# Design review of a nanobody against zebrafish Methyltransferase-like 26 B

The starting design is a 115-residue nanobody (VHH) that sits on a surface of loops and strands of Methyltransferase-like 26 B from Danio rerio. The structures here are computed rather than measured, so every effect on binding is a prediction too.

Target sequence: MLLSPAAERSQGSLLSVIMEILKDQSHRELFGLELGSGTGQHVVHFAQEMPFVTWLPSDTKEESRNSIRAYIEATKAKTVLEPVHLDASEPWDKWAGLPQNSCDIILAINLLQYTPFSTAEGVFKGSGQILKQNGLLMTYGPYAINGTITPICNEQLDETLRQMNPEWGLPDIDVLRQLAFSNGMRMERMIEMPESNKCLVFRKL

Starting binder sequence: QLQLVESGGGLVQAGGSMRLSCAASRNVIPLILGWHRQAPGKQRELVAKIEIVNPSYADSVKGRFTISRDNTKNTVYLQMNSLKVEDTAVYYCAAYRVRTGQYYWGQGTQVTVSS

The predicted pose of the binder on its target:
Amino acid sequence: MLLSPAAERSQGSLLSVIMEILKDQSHRELFGLELGSGTGQHVVHFAQEMPFVTWLPSDTKEESRNSIRAYIEATKAKTVLEPVHLDASEPWDKWAGLPQNSCDIILAINLLQYTPFSTAEGVFKGSGQILKQNGLLMTYGPYAINGTITPICNEQLDETLRQMNPEWGLPDIDVLRQLAFSNGMRMERMIEMPESNKCLVFRKL
Amino acid sequence: QLQLVESGGGLVQAGGSMRLSCAASRNVIPLILGWHRQAPGKQRELVAKIEIVNPSYADSVKGRFTISRDNTKNTVYLQMNSLKVEDTAVYYCAAYRVRTGQYYWGQGTQVTVSS
Repeated sequence: MLLSPAAERSQGSLLSVIMEILKDQSHRELFGLELGSGTGQHVVHFAQEMPFVTWLPSDTKEESRNSIRAYIEATKAKTVLEPVHLDASEPWDKWAGLPQNSCDIILAINLLQYTPFSTAEGVFKGSGQILKQNGLLMTYGPYAINGTITPICNEQLDETLRQMNPEWGLPDIDVLRQLAFSNGMRMERMIEMPESNKCLVFRKL
Repeated sequence: QLQLVESGGGLVQAGGSMRLSCAASRNVIPLILGWHRQAPGKQRELVAKIEIVNPSYADSVKGRFTISRDNTKNTVYLQMNSLKVEDTAVYYCAAYRVRTGQYYWGQGTQVTVSS
């Protein structure tokens, strides 16, 4: 069972945002996909607090999937399914056999910063296909806006990520807005979060 | 209302193969799908289940049976190989909704393995 202090710090504010964007849906059974679930701390926390959502966690790393399984067992989370291997940079027909129009919500928490831009392209392309009409994609992390990164700690993080892998870094919100539009989604909200992060909420038209 | 309809049962010789199919009337994505069986005079037992992609099997069928699902067709399959007389049973398609704990059952299909 892996521990992420960052996930522990962010889970409360993320839960509040997700509950607010789903507030009128709690009478229905929803299906959610988490891309890059990491340790599994977020998805089990969300499932415990939102029992009307059944979650499919996913990660490319076996170590991460083992950690997710351990969190499911330790918390007895009933509405978290077994984690699957999923590389979001691949075409949507390789997304765990999920059909078009099958998900109510897709989460990408701290994913787009630690992956090449081809992963962001895959996330939006795949979400455009897999989301139901009026379904939501939420992305979370630090971003650039119109080529500018603020505050200085985000600028330093962007540089650190690029040194680790030159294809990594803080994605630009204006670029993501265009990518969403090209895939049948509209950016509906940009929500300021603690530690100079943002939630971006996209709706499938 | 979710309805499950099995097909593919019948008579087969020991050592033979058979494939069962089960079609659901509605979206199966949030559901765990599976097959149970009930031999004469015995209790219904789990044979195999599958979440989105992850299968699990009863020890008595491991290596001989394979469960799969096609979520675009809302269908679950059971490929049964190396059949034994003791596999003779009524096989029931099952769907389990984790949120509520509710099971949905098909009407069952007879599989008879003759020696």

Numbering runs sequentially along each chain and follows no antibody scheme. In the binder's CDR1, Ile29 rests on target Phe31, and Pro30 on target Glu29. CDR2, from Glu51 to Asn54, lies across target Leu56, Leu81 to Val84, and Ala96. Framework residues Asn71 and Thr72 meet target Pro99. In CDR3, Arg97 forms a salt bridge with target Glu29, Val98 touches target Thr79, and Arg99 lies against target Glu29 and Phe52. Each round makes swaps in the baseline, the best binder so far.

1. Asn54 goes to Val and Arg99 to Ser. Asn54 touches target Glu82 and hydrogen-bonds to the backbone of target Pro83, while Arg99 covers target Glu29 and Phe52. Predicted binding is on par with the baseline, so neither swap is kept. Val54 retains the Glu82 contact without the backbone bond, and Ser99 trades its packing for a hydrogen bond to Glu29. That bond may offset the losses.

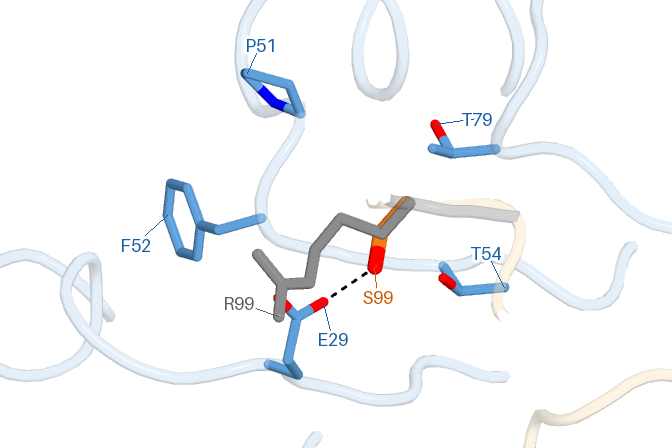
Arg99 to Ser beside target Glu29 and Phe52, with the old side chain gray, the new one orange and target residues blue. Only one of the repeated predictions is pictured each time, with dashes for its possible hydrogen bonds; the text counts only contacts that most of the models share.

2. Glu51, which lies against target Leu81 and Glu82 and hydrogen-bonds to the latter's backbone, becomes Asn. This variant is predicted to be a far weaker binder than the baseline and is dropped. It has no reliable placement on the target, so contacts cannot explain the loss.

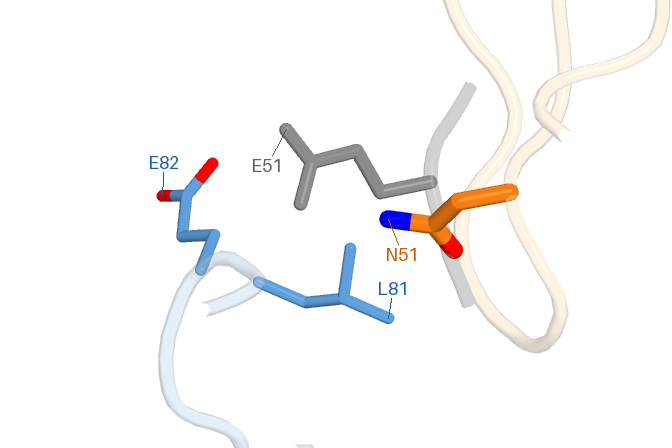
Glu51 to Asn, with target Leu81 and Glu82.

3. Glu51 goes to Gly and Arg99 to Tyr, replacing the side chains on target Leu81 and Glu82 and on target Glu29 and Phe52, respectively. This binder is expected to bind more avidly and becomes the baseline. Gly51 makes no lasting contact, while Tyr99 keeps the arginine's partners and adds target Pro51. Binder Asn71 also gains a hydrogen bond to the backbone of target Gly97. An aromatic ring plausibly suits the proline and phenylalanine surface, though this round alone cannot separate the swaps.

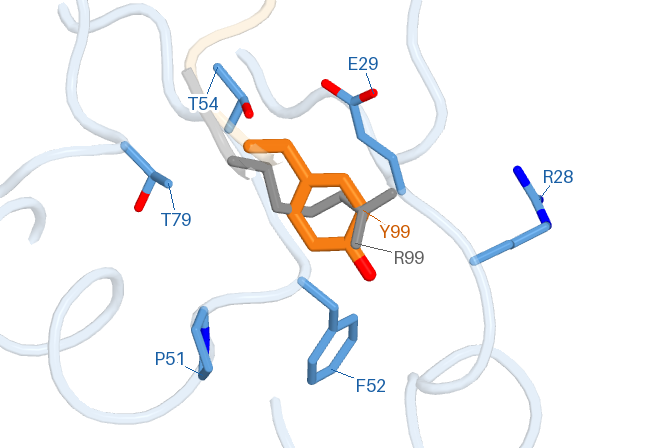
Arg99 to Tyr, with target Glu29, Pro51 and Phe52.

4. Gly51, which has no regular partner, becomes Asp, and Tyr99, on target Glu29, Pro51 and Phe52, becomes Ala. Once both are introduced, the modelled interaction weakens sharply, and the baseline stands. Asp51 only grazes target Leu81 and Glu82, and Ala99 reaches just Glu29. Binder Pro30 also leaves target Phe31 and Thr54. Lost ring packing, an acid near Glu82, or both could be responsible.

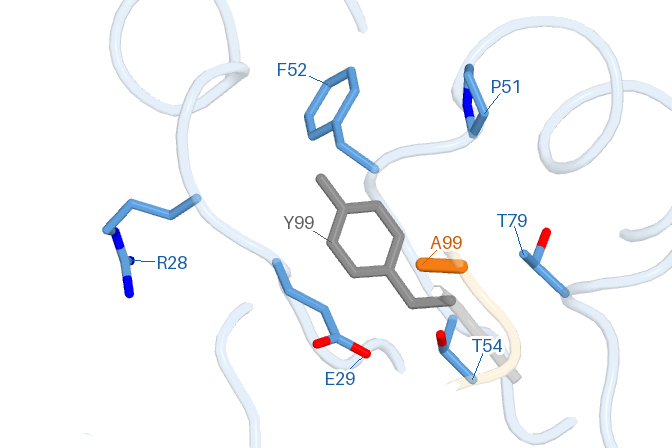
Tyr99 to Ala, with target Glu29, Pro51 and Phe52.

5. Val98, now against target Thr54 and Leu81, becomes Pro. The swap is about neutral for predicted binding and is not kept. Pro98 meets target Thr79 instead, binder Ile32 picks up Leu81, and binder Ile29 leaves target Pro99. Packing seems to be redistributed with little net effect.

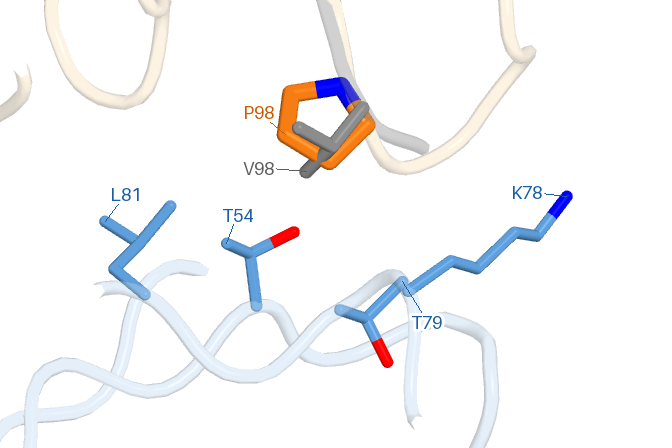
Val98 to Pro, with target Thr54, Thr79 and Leu81.

6. Asn54, on target Glu82 and Pro83, goes to Val, and Tyr99, on target Glu29, Pro51 and Phe52, goes to Thr. The pair is predicted to weaken binding greatly and is set aside. Val54 holds only Glu82. Thr99 hydrogen-bonds to Glu29 and touches target Thr79, but misses Pro51 and Phe52. The backbone bonds to target Pro83 and Gly97 both disappear, as does the packing of binder Pro30 on target Phe31 and Thr54. These losses may add up in this background, and neither swap can be blamed alone.

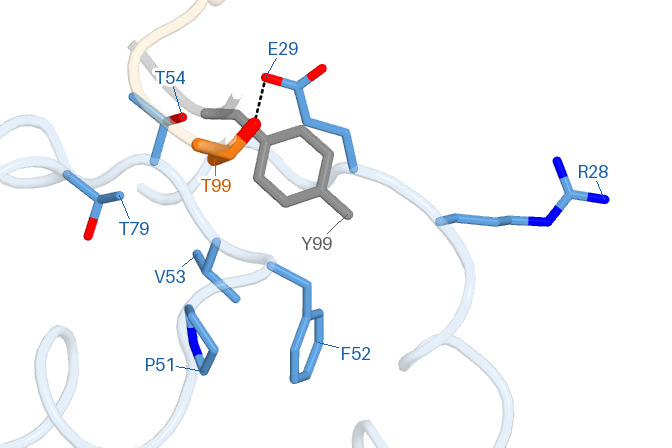
Tyr99 to Thr, with target Glu29, Pro51, Phe52 and Thr79.

7. Gly51, without a lasting contact, returns to Glu. Computed binding is about level with the baseline, so Gly stays. Glu51 regains target Leu81 and the bond to the Glu82 backbone, but sits near that residue's negative charge, and the bonds to target Pro83 and Gly97 are lost. These effects may cancel. Because this variant differs from the start only by Tyr99, it points to tyrosine as the main source of the gain in round 3.

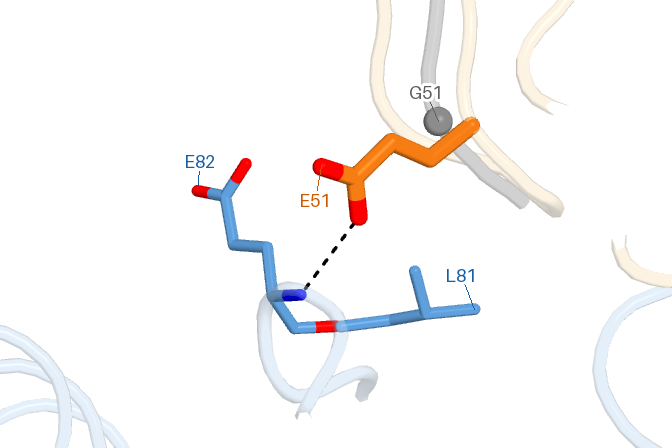
Gly51 to Glu, with target Leu81 and Glu82.

8. Val53, on target Val84 and Ala96, becomes Asn, and Val98, on target Thr54 and Leu81, becomes Pro. The variant is predicted to be a stronger binder, and both swaps enter the baseline. Asn53 touches Val84, Pro98 meets target Thr79, and binder Ile32 takes up Leu81, while binder Pro30 leaves target Phe31 and Thr54. Pro98 alone is neutral in round 5, which suggests that Asn53 supplies the gain, by itself or together with the proline. The contacts do not show why.

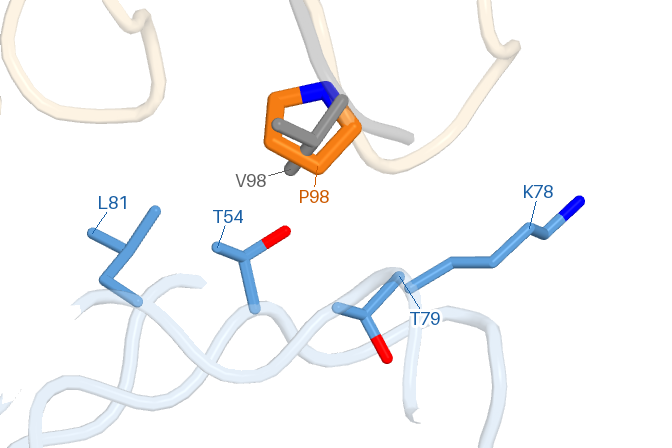
Val98 to Pro, with target Thr54, Lys78, Thr79 and Leu81.

9. Asn53, on target Val84, goes to Phe, and Asn54, on target Glu82 and Pro83, goes to Val. This binder is expected to bind far less avidly, and the baseline is retained. The model cannot place it with confidence. A phenyl ring may be too bulky beside Val84, but no dependable contacts test that idea.

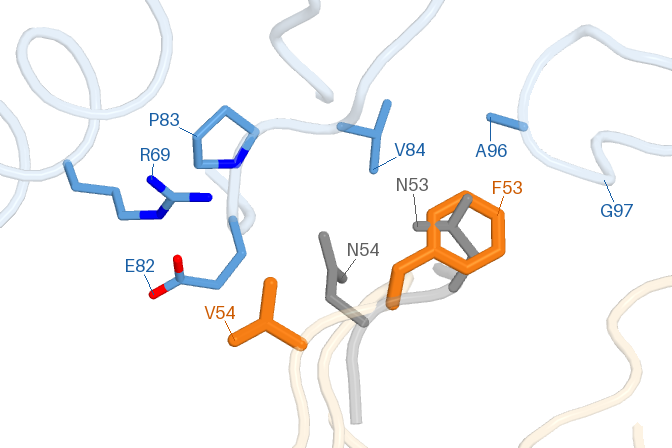
Asn53 to Phe and Asn54 to Val, with target Glu82, Pro83, Val84 and Ala96.

10. Ile29, on target Phe31 and Pro99, becomes Met, and Asn53, on target Val84, becomes Phe. With these swaps the predicted interaction weakens severely, and neither is kept. Again the binder's position is uncertain. Phe53 is common to this round and the previous one, making it the likelier cause, although it is not isolated.

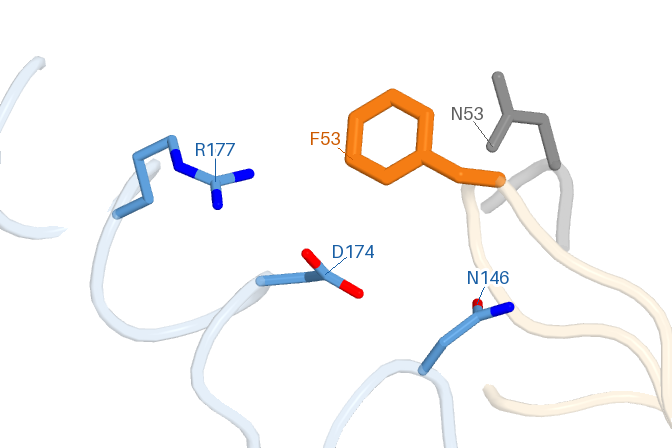
Asn53 to Phe, with the old binder laid onto the new pose, beside target Asn146, Asp174 and Arg177.

11. Asn53, on target Val84, returns to Val, and Tyr99, on target Glu29, Pro51 and Phe52, becomes Gly. The change badly hurts predicted binding and is rejected. No trustworthy pose emerges. Undoing Asn53 may cost something, and glycine both removes the side chain at 99 and could loosen CDR3, but their shares are unknown.

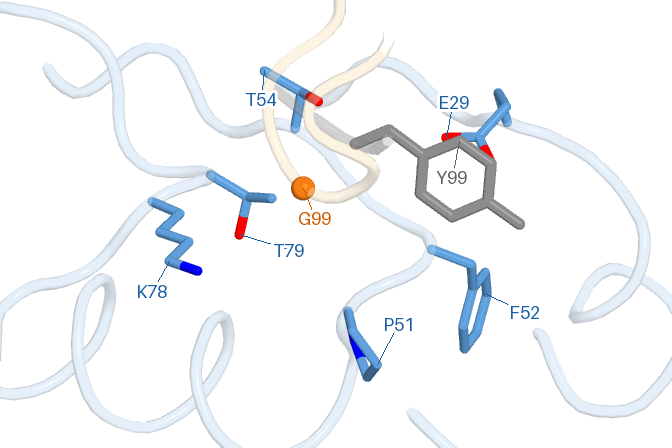
Tyr99 to Gly, with target Glu29, Pro51 and Phe52.

12. Asn54, which touches target Glu82 and bonds to the backbone of target Pro83, goes to Val on its own. The swap is predicted to strengthen binding slightly and joins the baseline. Val54 keeps Glu82 and gives up the hydrogen bond, while binder Pro30 regains target Phe31 and Thr54. The bond appears dispensable here, and better seating of CDR1 may account for the small gain.

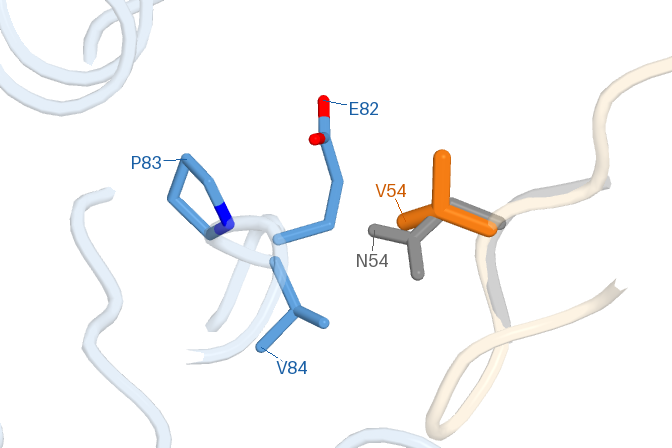
Asn54 to Val, with target Glu82, Pro83 and Val84.

13. Ile29, now touching only target Phe31, becomes Met. Modelled binding is on par with the baseline, so Ile stays. Met29 spans target Phe31 and Pro99, binder Asn53 bonds to the backbone of target Ala96, and binder Tyr99 reaches target Arg28, while binder Thr72 loses Pro99. Either hydrophobic side chain seems adequate, and the added contacts bring no clear benefit.

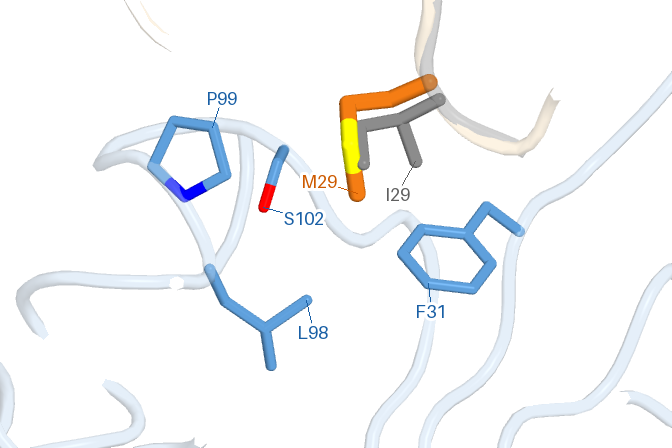
Ile29 to Met, with target Phe31 and Pro99.

14. Tyr99, on target Glu29, Pro51 and Phe52, becomes Thr. The variant is essentially no different in predicted binding, and Tyr stays. Thr99 hydrogen-bonds to Glu29 and still touches Phe52. Binder Ile52 and Val54 gain target Ala96 and Val84, respectively, while binder Pro30 loses target Phe31 and Thr54. The same Val54 and Thr99 fare much worse in round 6, so Asn53 and Pro98 appear to make the pair tolerable, perhaps by keeping Phe52 within reach.

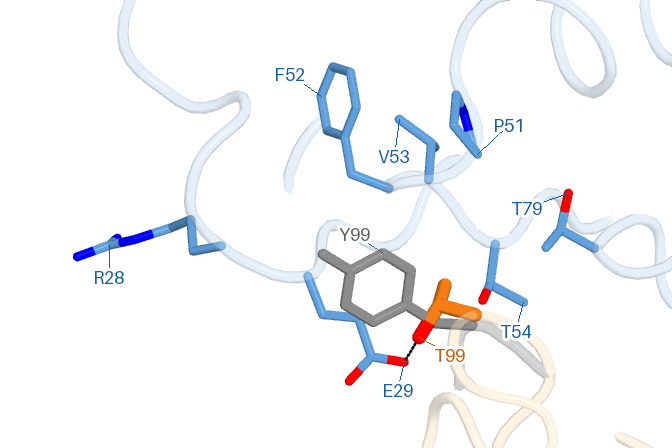
Tyr99 to Thr, with target Glu29, Pro51 and Phe52.

The best design of the series is the baseline from round 12, carrying Glu51 to Gly, Val53 to Asn, Asn54 to Val, Val98 to Pro and Arg99 to Tyr. It is predicted to bind far better than the start, and its interface is modelled with confidence.

Final binder sequence: QLQLVESGGGLVQAGGSMRLSCAASRNVIPLILGWHRQAPGKQRELVAKIGINVPSYADSVKGRFTISRDNTKNTVYLQMNSLKVEDTAVYYCAAYRPYTGQYYWGQGTQVTVSS

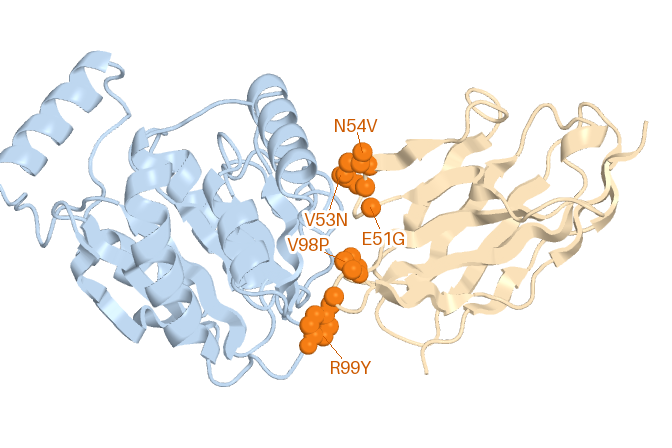
The whole final complex, with the target pale blue, the binder pale orange and the side chains that differ from the start as orange spheres.

The predictions favor a binder that covers the target's hydrophobic surface. In the best design, binder Ile29, Pro30, Ile32 and Ile52 together cover target Phe31, Leu56, Leu81 and Leu98. Binder Arg97 pairs with target Glu29, and framework Asn71 and Thr72 hold the target loop at Gly97 and Pro99. Of these binder positions only 29 is varied, and it accepts Ile or Met.

At binder position 99, the predictions favor a side chain that reaches both target Glu29 and Phe52. Tyr is the best supported, and Thr matches it in the final background. They also favor the small, polar Asn at 53 alongside Pro at 98, with a slight preference for Val at 54 in that setting. Position 51 takes Gly or Glu. The choice most clearly to avoid is Asn51, followed by Asp51, bulky Phe53, and Ala or Gly at 99, whose large predicted losses all come from paired swaps.